Target: dienelactone hydrolase domain-containing protein

Target sequence: MPTFWENIIVDGSEMQVYSSLPSGDGEFPAVVIAHPASGVSDFTQSIADKRAESGYVAVAMDLFHRVTPDMVSDGTPRNSYLDDSQIIQDVDATLSWMQSFPTIDSDRIGITGFCMGGRIAWLAAASMDAFKVVIPY

Starting minibinder sequence: RRLWVLEITITHEGVDYVQPAAINDPTPEVIRAVLRDVLEIAGLDDAPDAEVIVRLEREEVKPQ

Predicted structure:
């Protein structure tokens, strides 16, 4: 099961994206994962890996890519800096990047998310037509 | 877009877990995939005594 990180430039900021791919050839459905407040942690990566084991191309965006260490040095939570319009930019950039993979069936893309990521999944699905399935955990 | 909103209620050991979801096309294949995912996340994919009720409601038709 191949896994890798990739950089996507969104409005001048480097967003890291964790990808986990199913083994084998062909076209697969895909799922975009919006992380909880802990970021793209071992938990979020394990969720992506499990989806790939089930035959999905799983992609987890680092939605904290604009948050620097100075911004949280006073104890401000990272998620307090998230802005809905910037989140939509990140999701749109992720979807555009995913179009470069011939192994993704673009008619079967879903979005899921955990805690704060659940709201983000719903926001994304309400804001654009790309998603056939939404599961806001 | 037109979406079907699912309200998934899992009852296990006297506790209700309510999970919303939405799907574009409510085919049996898509519904099974959603239920499989929800049960796995809940840790109930091996709980034979869990009761699952799925309520589907048509969402407002969005402009095309």
């Amino acid at each position: 099961m191949p896994t890798f990180w990739e950089n996507i430039i969104v409005d001048g900021s480097e967003m890291q994206v964790y990808s986990s791919l199913p083994s084998g050839d062909g076209e697969f459905p895909a799922v975009v994962i919006a992380h909880p407040a802990s970021g793209v942690s071992d938990f979020t990566q394990s969720i992506a890996d499990k989806r790939a084991e089930s035959g999905y191309v799983a992609v987890a965006m680092d939605l904290f890519h604009r948050v620097t260490p100075d911004m949280v040095s006073d104890g401000t939570p990272r998620n307090s800096y998230l802005d809905d319009s910037q989140i939509i930019q990140d999701v749109d950039a992720t979807l555009s990047w995913m179009q470069s993979f011939p192994t993704i069936d673009s008619d079967r893309i879903g979005i899921t998310g955990f805690c704060m990521g659940g709201r983000i999944a719903w926001l994304a699905a309400a804001s654009m037509d790309a998603f056939k399935v939404v599961i806001p955990y | 877009r037109r979406l079907w909103v699912l309200e998934i209620t899992i009852t296990h050991e006297g506790v209700d877990y309510v999970q919303p979801a939405a799907i574009n096309d409510p085919t049996p294949e898509v519904i099974r995939a959603v239920l499989r995912d929800v049960l796995e996340i809940a840790g109930l994919d091996d709980a034979p005594d869990a009761e699952v009720i799925v309520r589907l409601e048509r969402e407002e038709v969005k402009p095309q």

All structures and binding effects here are computed rather than measured, and may be mistaken.

## Trial 1: A22G

Problem: Does A22G cost the binder anything in predicted binding?

Solution: No, it gains predicted binding and succeeds the starting design as the reference, the best design so far. Ala22, in the binder's second strand, rests against target Trp122 and Val134. Glycine gives up that packing but keeps the backbone hydrogen bond to Val134, while binder Ile23 loses its packing against target Val133. These losses do not explain the gain.

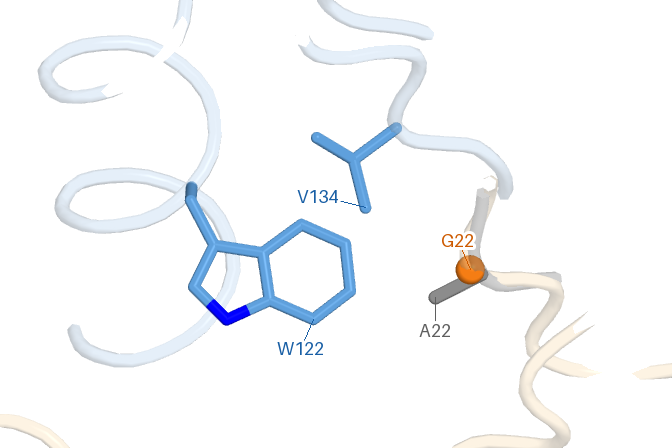
A22G beside target Trp122 and Val134, with the old side chain in gray, the new residue in orange and the target's residues in blue. Each close-up shows one of several predicted models, with close polar atoms joined by dashes; a bond that most other predictions lack is treated as absent in the text.

## Trial 2: A21K and P63L

Problem: In which direction do A21K and P63L push predicted binding?

Solution: Sharply downward, so the reference stands. Binder Ala21, in the second strand, only grazes target Trp122, Val134, Ile135 and Pro136, and the binder's loop residue Pro63 lies against target Ala126. The variant cannot be placed reliably on the target. A long, charged lysine may suit that nonpolar patch poorly, but either replacement could be responsible.

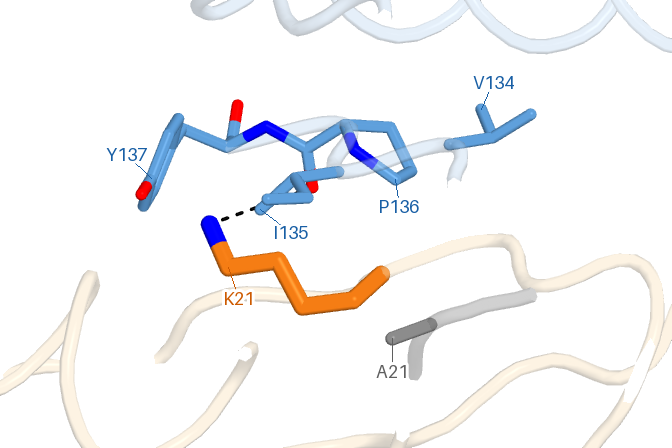
A21K with target Val134, Ile135, Pro136 and Tyr137.

## Trial 3: I41E and A42Y

Problem: If I41E and A42Y go into the binder's first helix, is the complex more or less stable?

Solution: More stable, by prediction, and both are carried forward. Like the isoleucine before it, Glu41 lies against target Phe114 and Tyr137, but it also forms a salt bridge with target Arg51, which binder Glu40 gives up. Tyr42 reaches target Tyr137, where alanine has no lasting contact. Charge pairing and aromatic packing may both help, though their effects are not separated here.

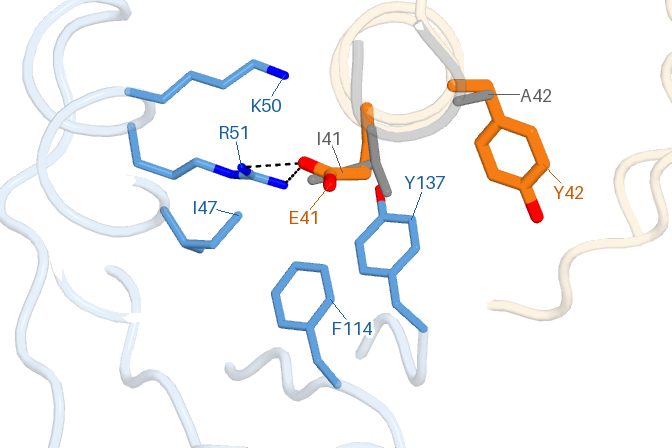
I41E and A42Y with target Arg51, Phe114 and Tyr137.

## Trial 4: N24D

Problem: Does N24D make the binder stick better to the target?

Solution: No, predicted binding is far worse, and the reference is unchanged. Asn24, in a binder loop, sits against target Lys132 and shares a backbone hydrogen bond with it. With aspartate, no dependable bound structure emerges. An acid might seem a good partner for lysine, but repulsion from nearby target Asp129, or the cost of shielding a charge from water, may outweigh that attraction.

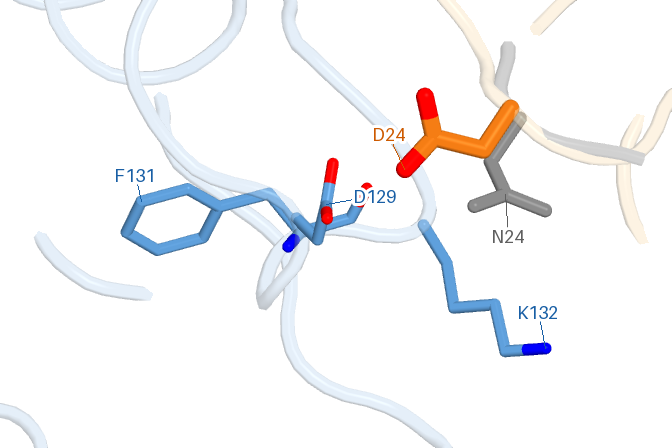
N24D, overlaid on the earlier design's pose, near target Asp129, Phe131 and Lys132.

## Trial 5: L3E and V30I

Problem: Where does the variant with L3E and V30I stand relative to the reference?

Solution: Far behind in predicted binding, so neither is kept. Leu3, in the binder's first strand, has no persistent target contact, and Val30, in its first helix, just brushes target Val133. The variant's position on the target is uncertain, and these sparse contacts do not say why. The new charge or extra bulk might disturb the binder's own fold.

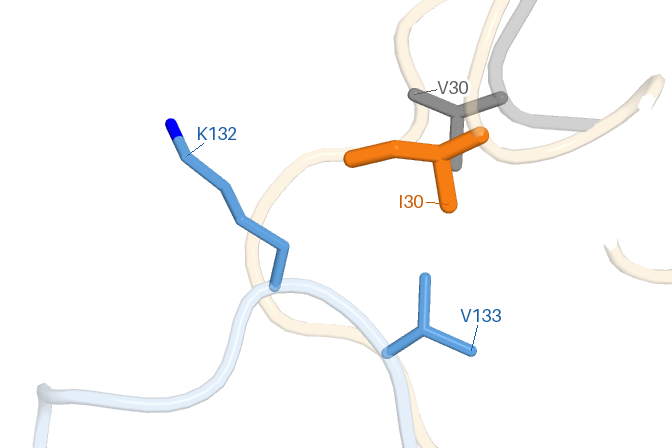
V30I, overlaid on the earlier design's pose, near target Lys132 and Val133.

## Trial 6: V34Y

Problem: True or false: V34Y would impair recognition of the target?

Solution: True, predicted recognition is severely impaired, and valine stays. Val34, in the binder's first helix, nestles against target Val133 and Ile135, whereas the tyrosine variant finds no convincing way to dock. A compact nonpolar side chain matches these neighbors, and a large ring with a polar tip probably does not fit.

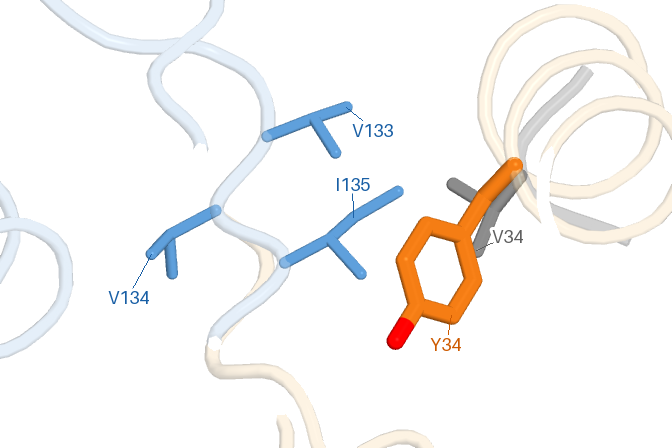
V34Y, overlaid on the earlier design's pose, with target Val133, Val134 and Ile135.

## Trial 7: A21I

Problem: Does A21I cost anything in binding to the target?

Solution: Yes, a great deal of predicted binding is lost, so the reference keeps alanine. Ile21 turns the light touch of this strand position into packing against target Ile135. However, binder Asp37 loses its own packing there, its salt bridge to target Arg51 and the hydrogen bond from its backbone to target Tyr137. The likely reading is that extra bulk on the strand displaces the helix from its partners.

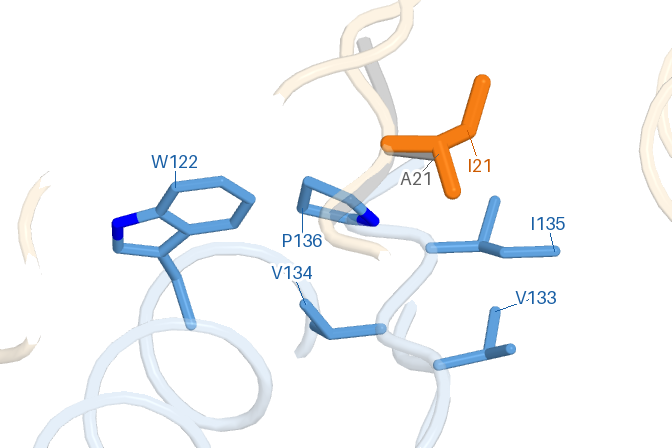
A21I with target Trp122, Val134, Ile135 and Pro136.

## Trial 8: D37V and E41Q

Problem: In which direction do D37V and E41Q push binding?

Solution: Nowhere much; predicted binding stays put, as does the reference. Both binder helix positions lose their salt bridges to target Arg51, but Val37 now leans on target Arg51 and Tyr56, and Gln41 hydrogen-bonds to Arg51 while still touching target Phe114 and Tyr137. Binder positions 37 and 38 let go of Tyr137. New contacts elsewhere may compensate, including binder Glu40 with target Ser54 and binder Val61 with target Trp122.

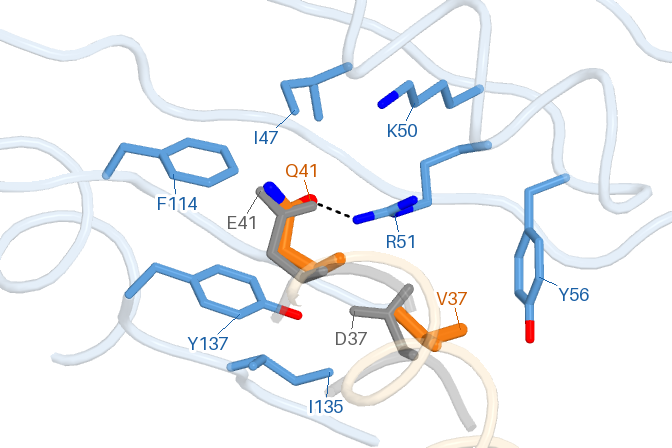
D37V and E41Q with target Arg51, Tyr56, Phe114 and Tyr137.

## Trial 9: N24A

Problem: With N24A in the binder, is the complex more or less stable?

Solution: More stable in the prediction, and this variant becomes the reference. Ala24 preserves the loop's backbone hydrogen bond and packing with target Lys132, so neither needs the asparagine amide. Binder Arg1 also gains contact with target Ala126 and a hydrogen bond to the backbone of target Asp129. Taken with N24D, this suggests that position 24 prefers a small, uncharged side chain.

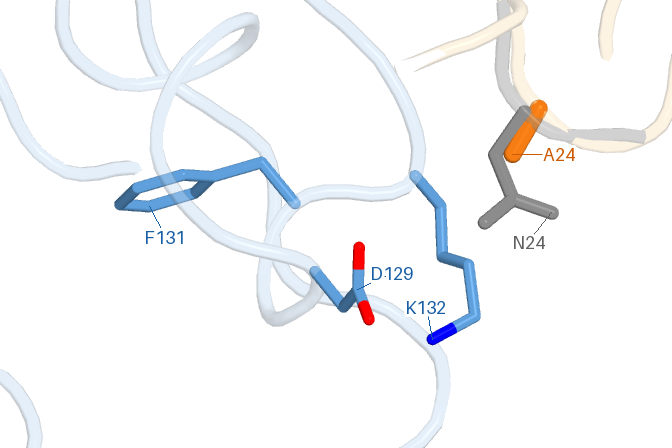
N24A with target Asp129, Phe131 and Lys132.

## Trial 10: V34I and E41K

Problem: Do V34I and E41K, both in the first helix, help the binder hold the target?

Solution: No, they make predicted binding much worse, and both are dropped. Ile34 still meets target Val133 and Ile135. Lys41 still meets target Phe114 and Tyr137, but the salt bridge to target Arg51 is gone. The backbones of binder Asp37 and Val38 also lose their hydrogen bonds to Tyr137. Repulsion between lysine and arginine is a plausible cause, although added bulk at position 34 could also shift the helix.

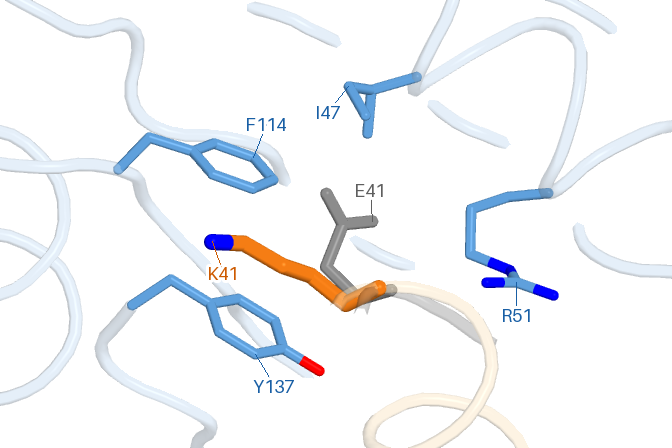
E41K with target Ile47, Arg51, Phe114 and Tyr137.

## Trial 11: R1K and V38W

Problem: Where do R1K and V38W leave the binder relative to the reference?

Solution: Far behind in expected binding, and the reference holds. Arg1, in the binder's first strand, forms a salt bridge with target Asp129 and hydrogen-bonds to the target backbone at Ala125, Met128, Asp129 and Phe131. Val38, in the binder's first helix, fits against target Ile135 and Tyr137. The variant yields no trustworthy complex. Lysine keeps the charge but lacks arginine's broad hydrogen-bonding head, and tryptophan may crowd the helix face; either could account for the loss.

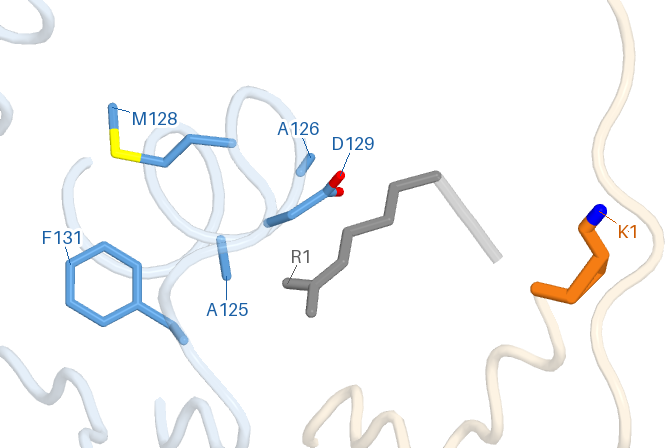
R1K, overlaid on the earlier design's pose, with target Ala125, Met128, Asp129 and Phe131.

## Trial 12: K62M

Problem: True or false: K62M would impair recognition of the target?

Solution: False; predicted recognition stays about steady, and the reference retains lysine. Lys62, in a loop near the binder's end, only skims target Ala126, and methionine makes no lasting target contact. Binder Val5 loses its packing against target Trp122 at no evident cost. The charge at position 62 seems to matter little.

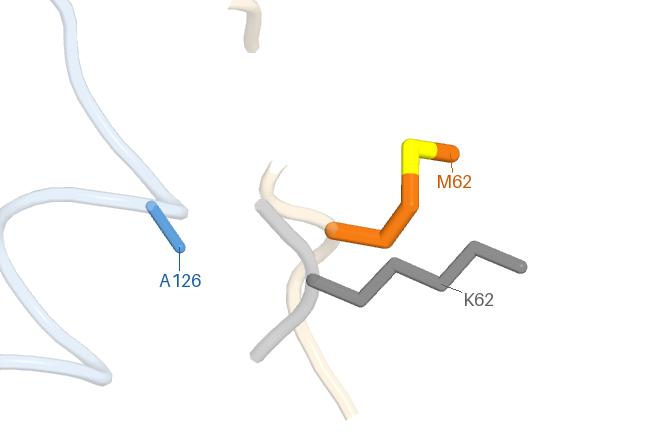
K62M near target Ala126.

## Trial 13: Q19F and A21V

Problem: Is there a binding cost to Q19F and A21V in the binder's second strand?

Solution: Yes, a large predicted one, so neither is adopted. Gln19 lies against target Ile135 and Tyr137 and hydrogen-bonds to the backbone of target Pro136, while Ala21 makes only glancing contact. The variant has no well-defined bound position. Phenylalanine's side chain cannot supply that hydrogen bond, and valine may crowd position 21 as isoleucine appears to, so the blame cannot be assigned.

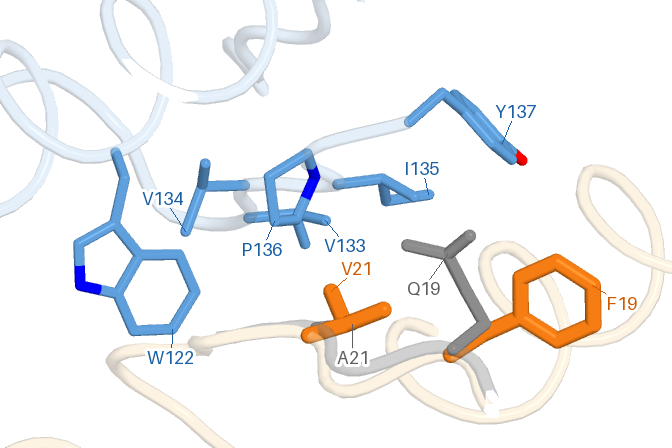
Q19F and A21V, overlaid on the earlier design's pose, with target Ile135, Pro136 and Tyr137.

## Trial 14: I23L

Problem: Which way does I23L move binding?

Solution: Neither way to speak of in the prediction, so isoleucine remains. Ile23, in the binder's second strand, lightly touches target Lys132. Leucine settles against target Val133, while binder Arg1 loses its packing with target Ala126. These equally sized nonpolar side chains appear roughly interchangeable here.

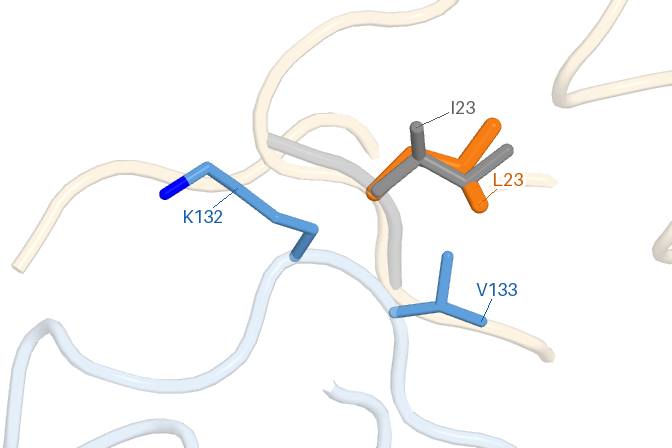
I23L with target Lys132 and Val133.

## Trial 15: A21Q and D37V

Problem: Would A21Q and D37V make the complex more or less stable?

Solution: Far less stable, as modelled, and the reference is retained. No credible bound arrangement is found. Valine in the binder's helix cannot reproduce the Asp37 salt bridge to target Arg51 or its side-chain hydrogen bond to target Tyr137. Still, D37V is tolerated alongside E41Q, whereas every variant that enlarges strand residue Ala21 fares badly. Suspicion therefore leans toward A21Q, though this trial does not isolate it.

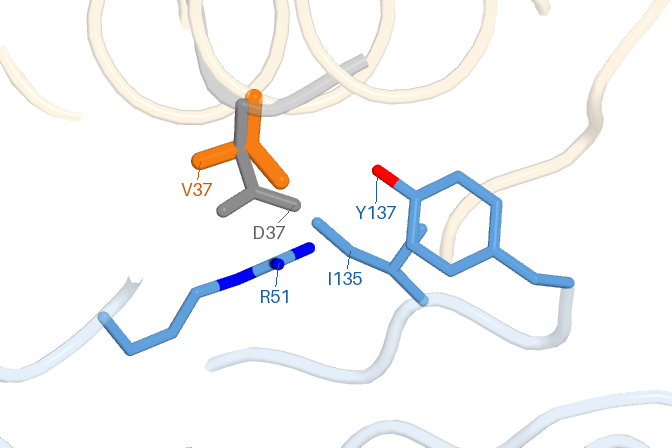
D37V, overlaid on the earlier design's pose, with target Arg51, Ile135 and Tyr137.

## Trial 16: R2M and P20V

Problem: Do R2M and P20V make the binder stick better?

Solution: Yes, predicted binding improves, and both join the reference. Position 2, in the binder's first strand, has no sustained target contact before or after. In the second strand, Val20 sits against target Pro136, which Pro20 only grazes. Binder Val5 and Val38 lose packing with target Trp122 and Ile135, respectively. Valine generally suits a strand better than proline and may help here, but R2M could contribute too.

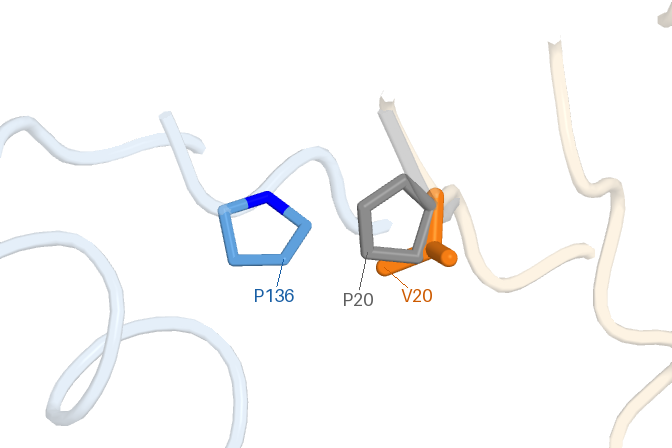
P20V beside target Pro136.

## The resulting design

The best design overall carries R2M, P20V, A22G, N24A, I41E and A42Y. Its predicted binding is far better than that of the start, and its interface is modelled with confidence.

Final sequence: RMLWVLEITITHEGVDYVQVAGIADPTPEVIRAVLRDVLEEYGLDDAPDAEVIVRLEREEVKPQ

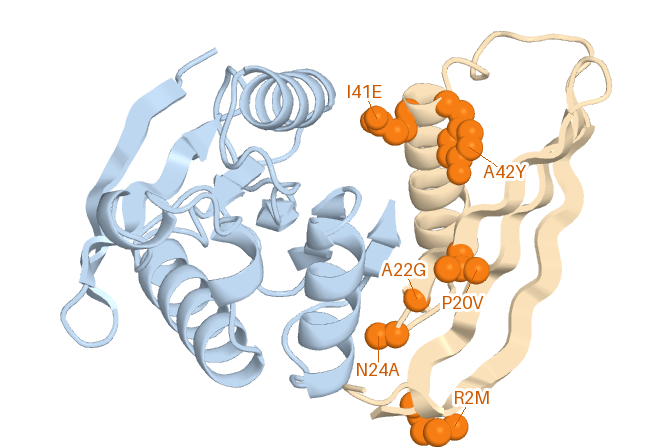
The whole final complex, with the target in pale blue, the binder in pale orange and side chains that differ from the start as orange spheres.

## What this target wants

The predictions favor a binder that pairs its backbone with target Val134 and Lys132 through small residues, Gly22 and Ala24. Alongside them, binder Gln19 offers a hydrogen bond to the backbone of target Pro136, and binder Val20 adds nonpolar packing. Binder Arg1 engages target Asp129 and the surrounding backbone.

On the binder's helix, they favor compact valines at 34 and 38, facing target Val133 and Tyr137, and the combination of Glu41 with aromatic Tyr42. Acids at 37 and 41 pair with target Arg51, although valine and glutamine together do about as well.

The predictions argue against enlarging binder Ala21, or placing aspartate at 24 or tyrosine at 34. A positive charge at 41, tryptophan at 38 and the loss of Arg1 or Gln19 also look risky, though that evidence comes only from paired replacements.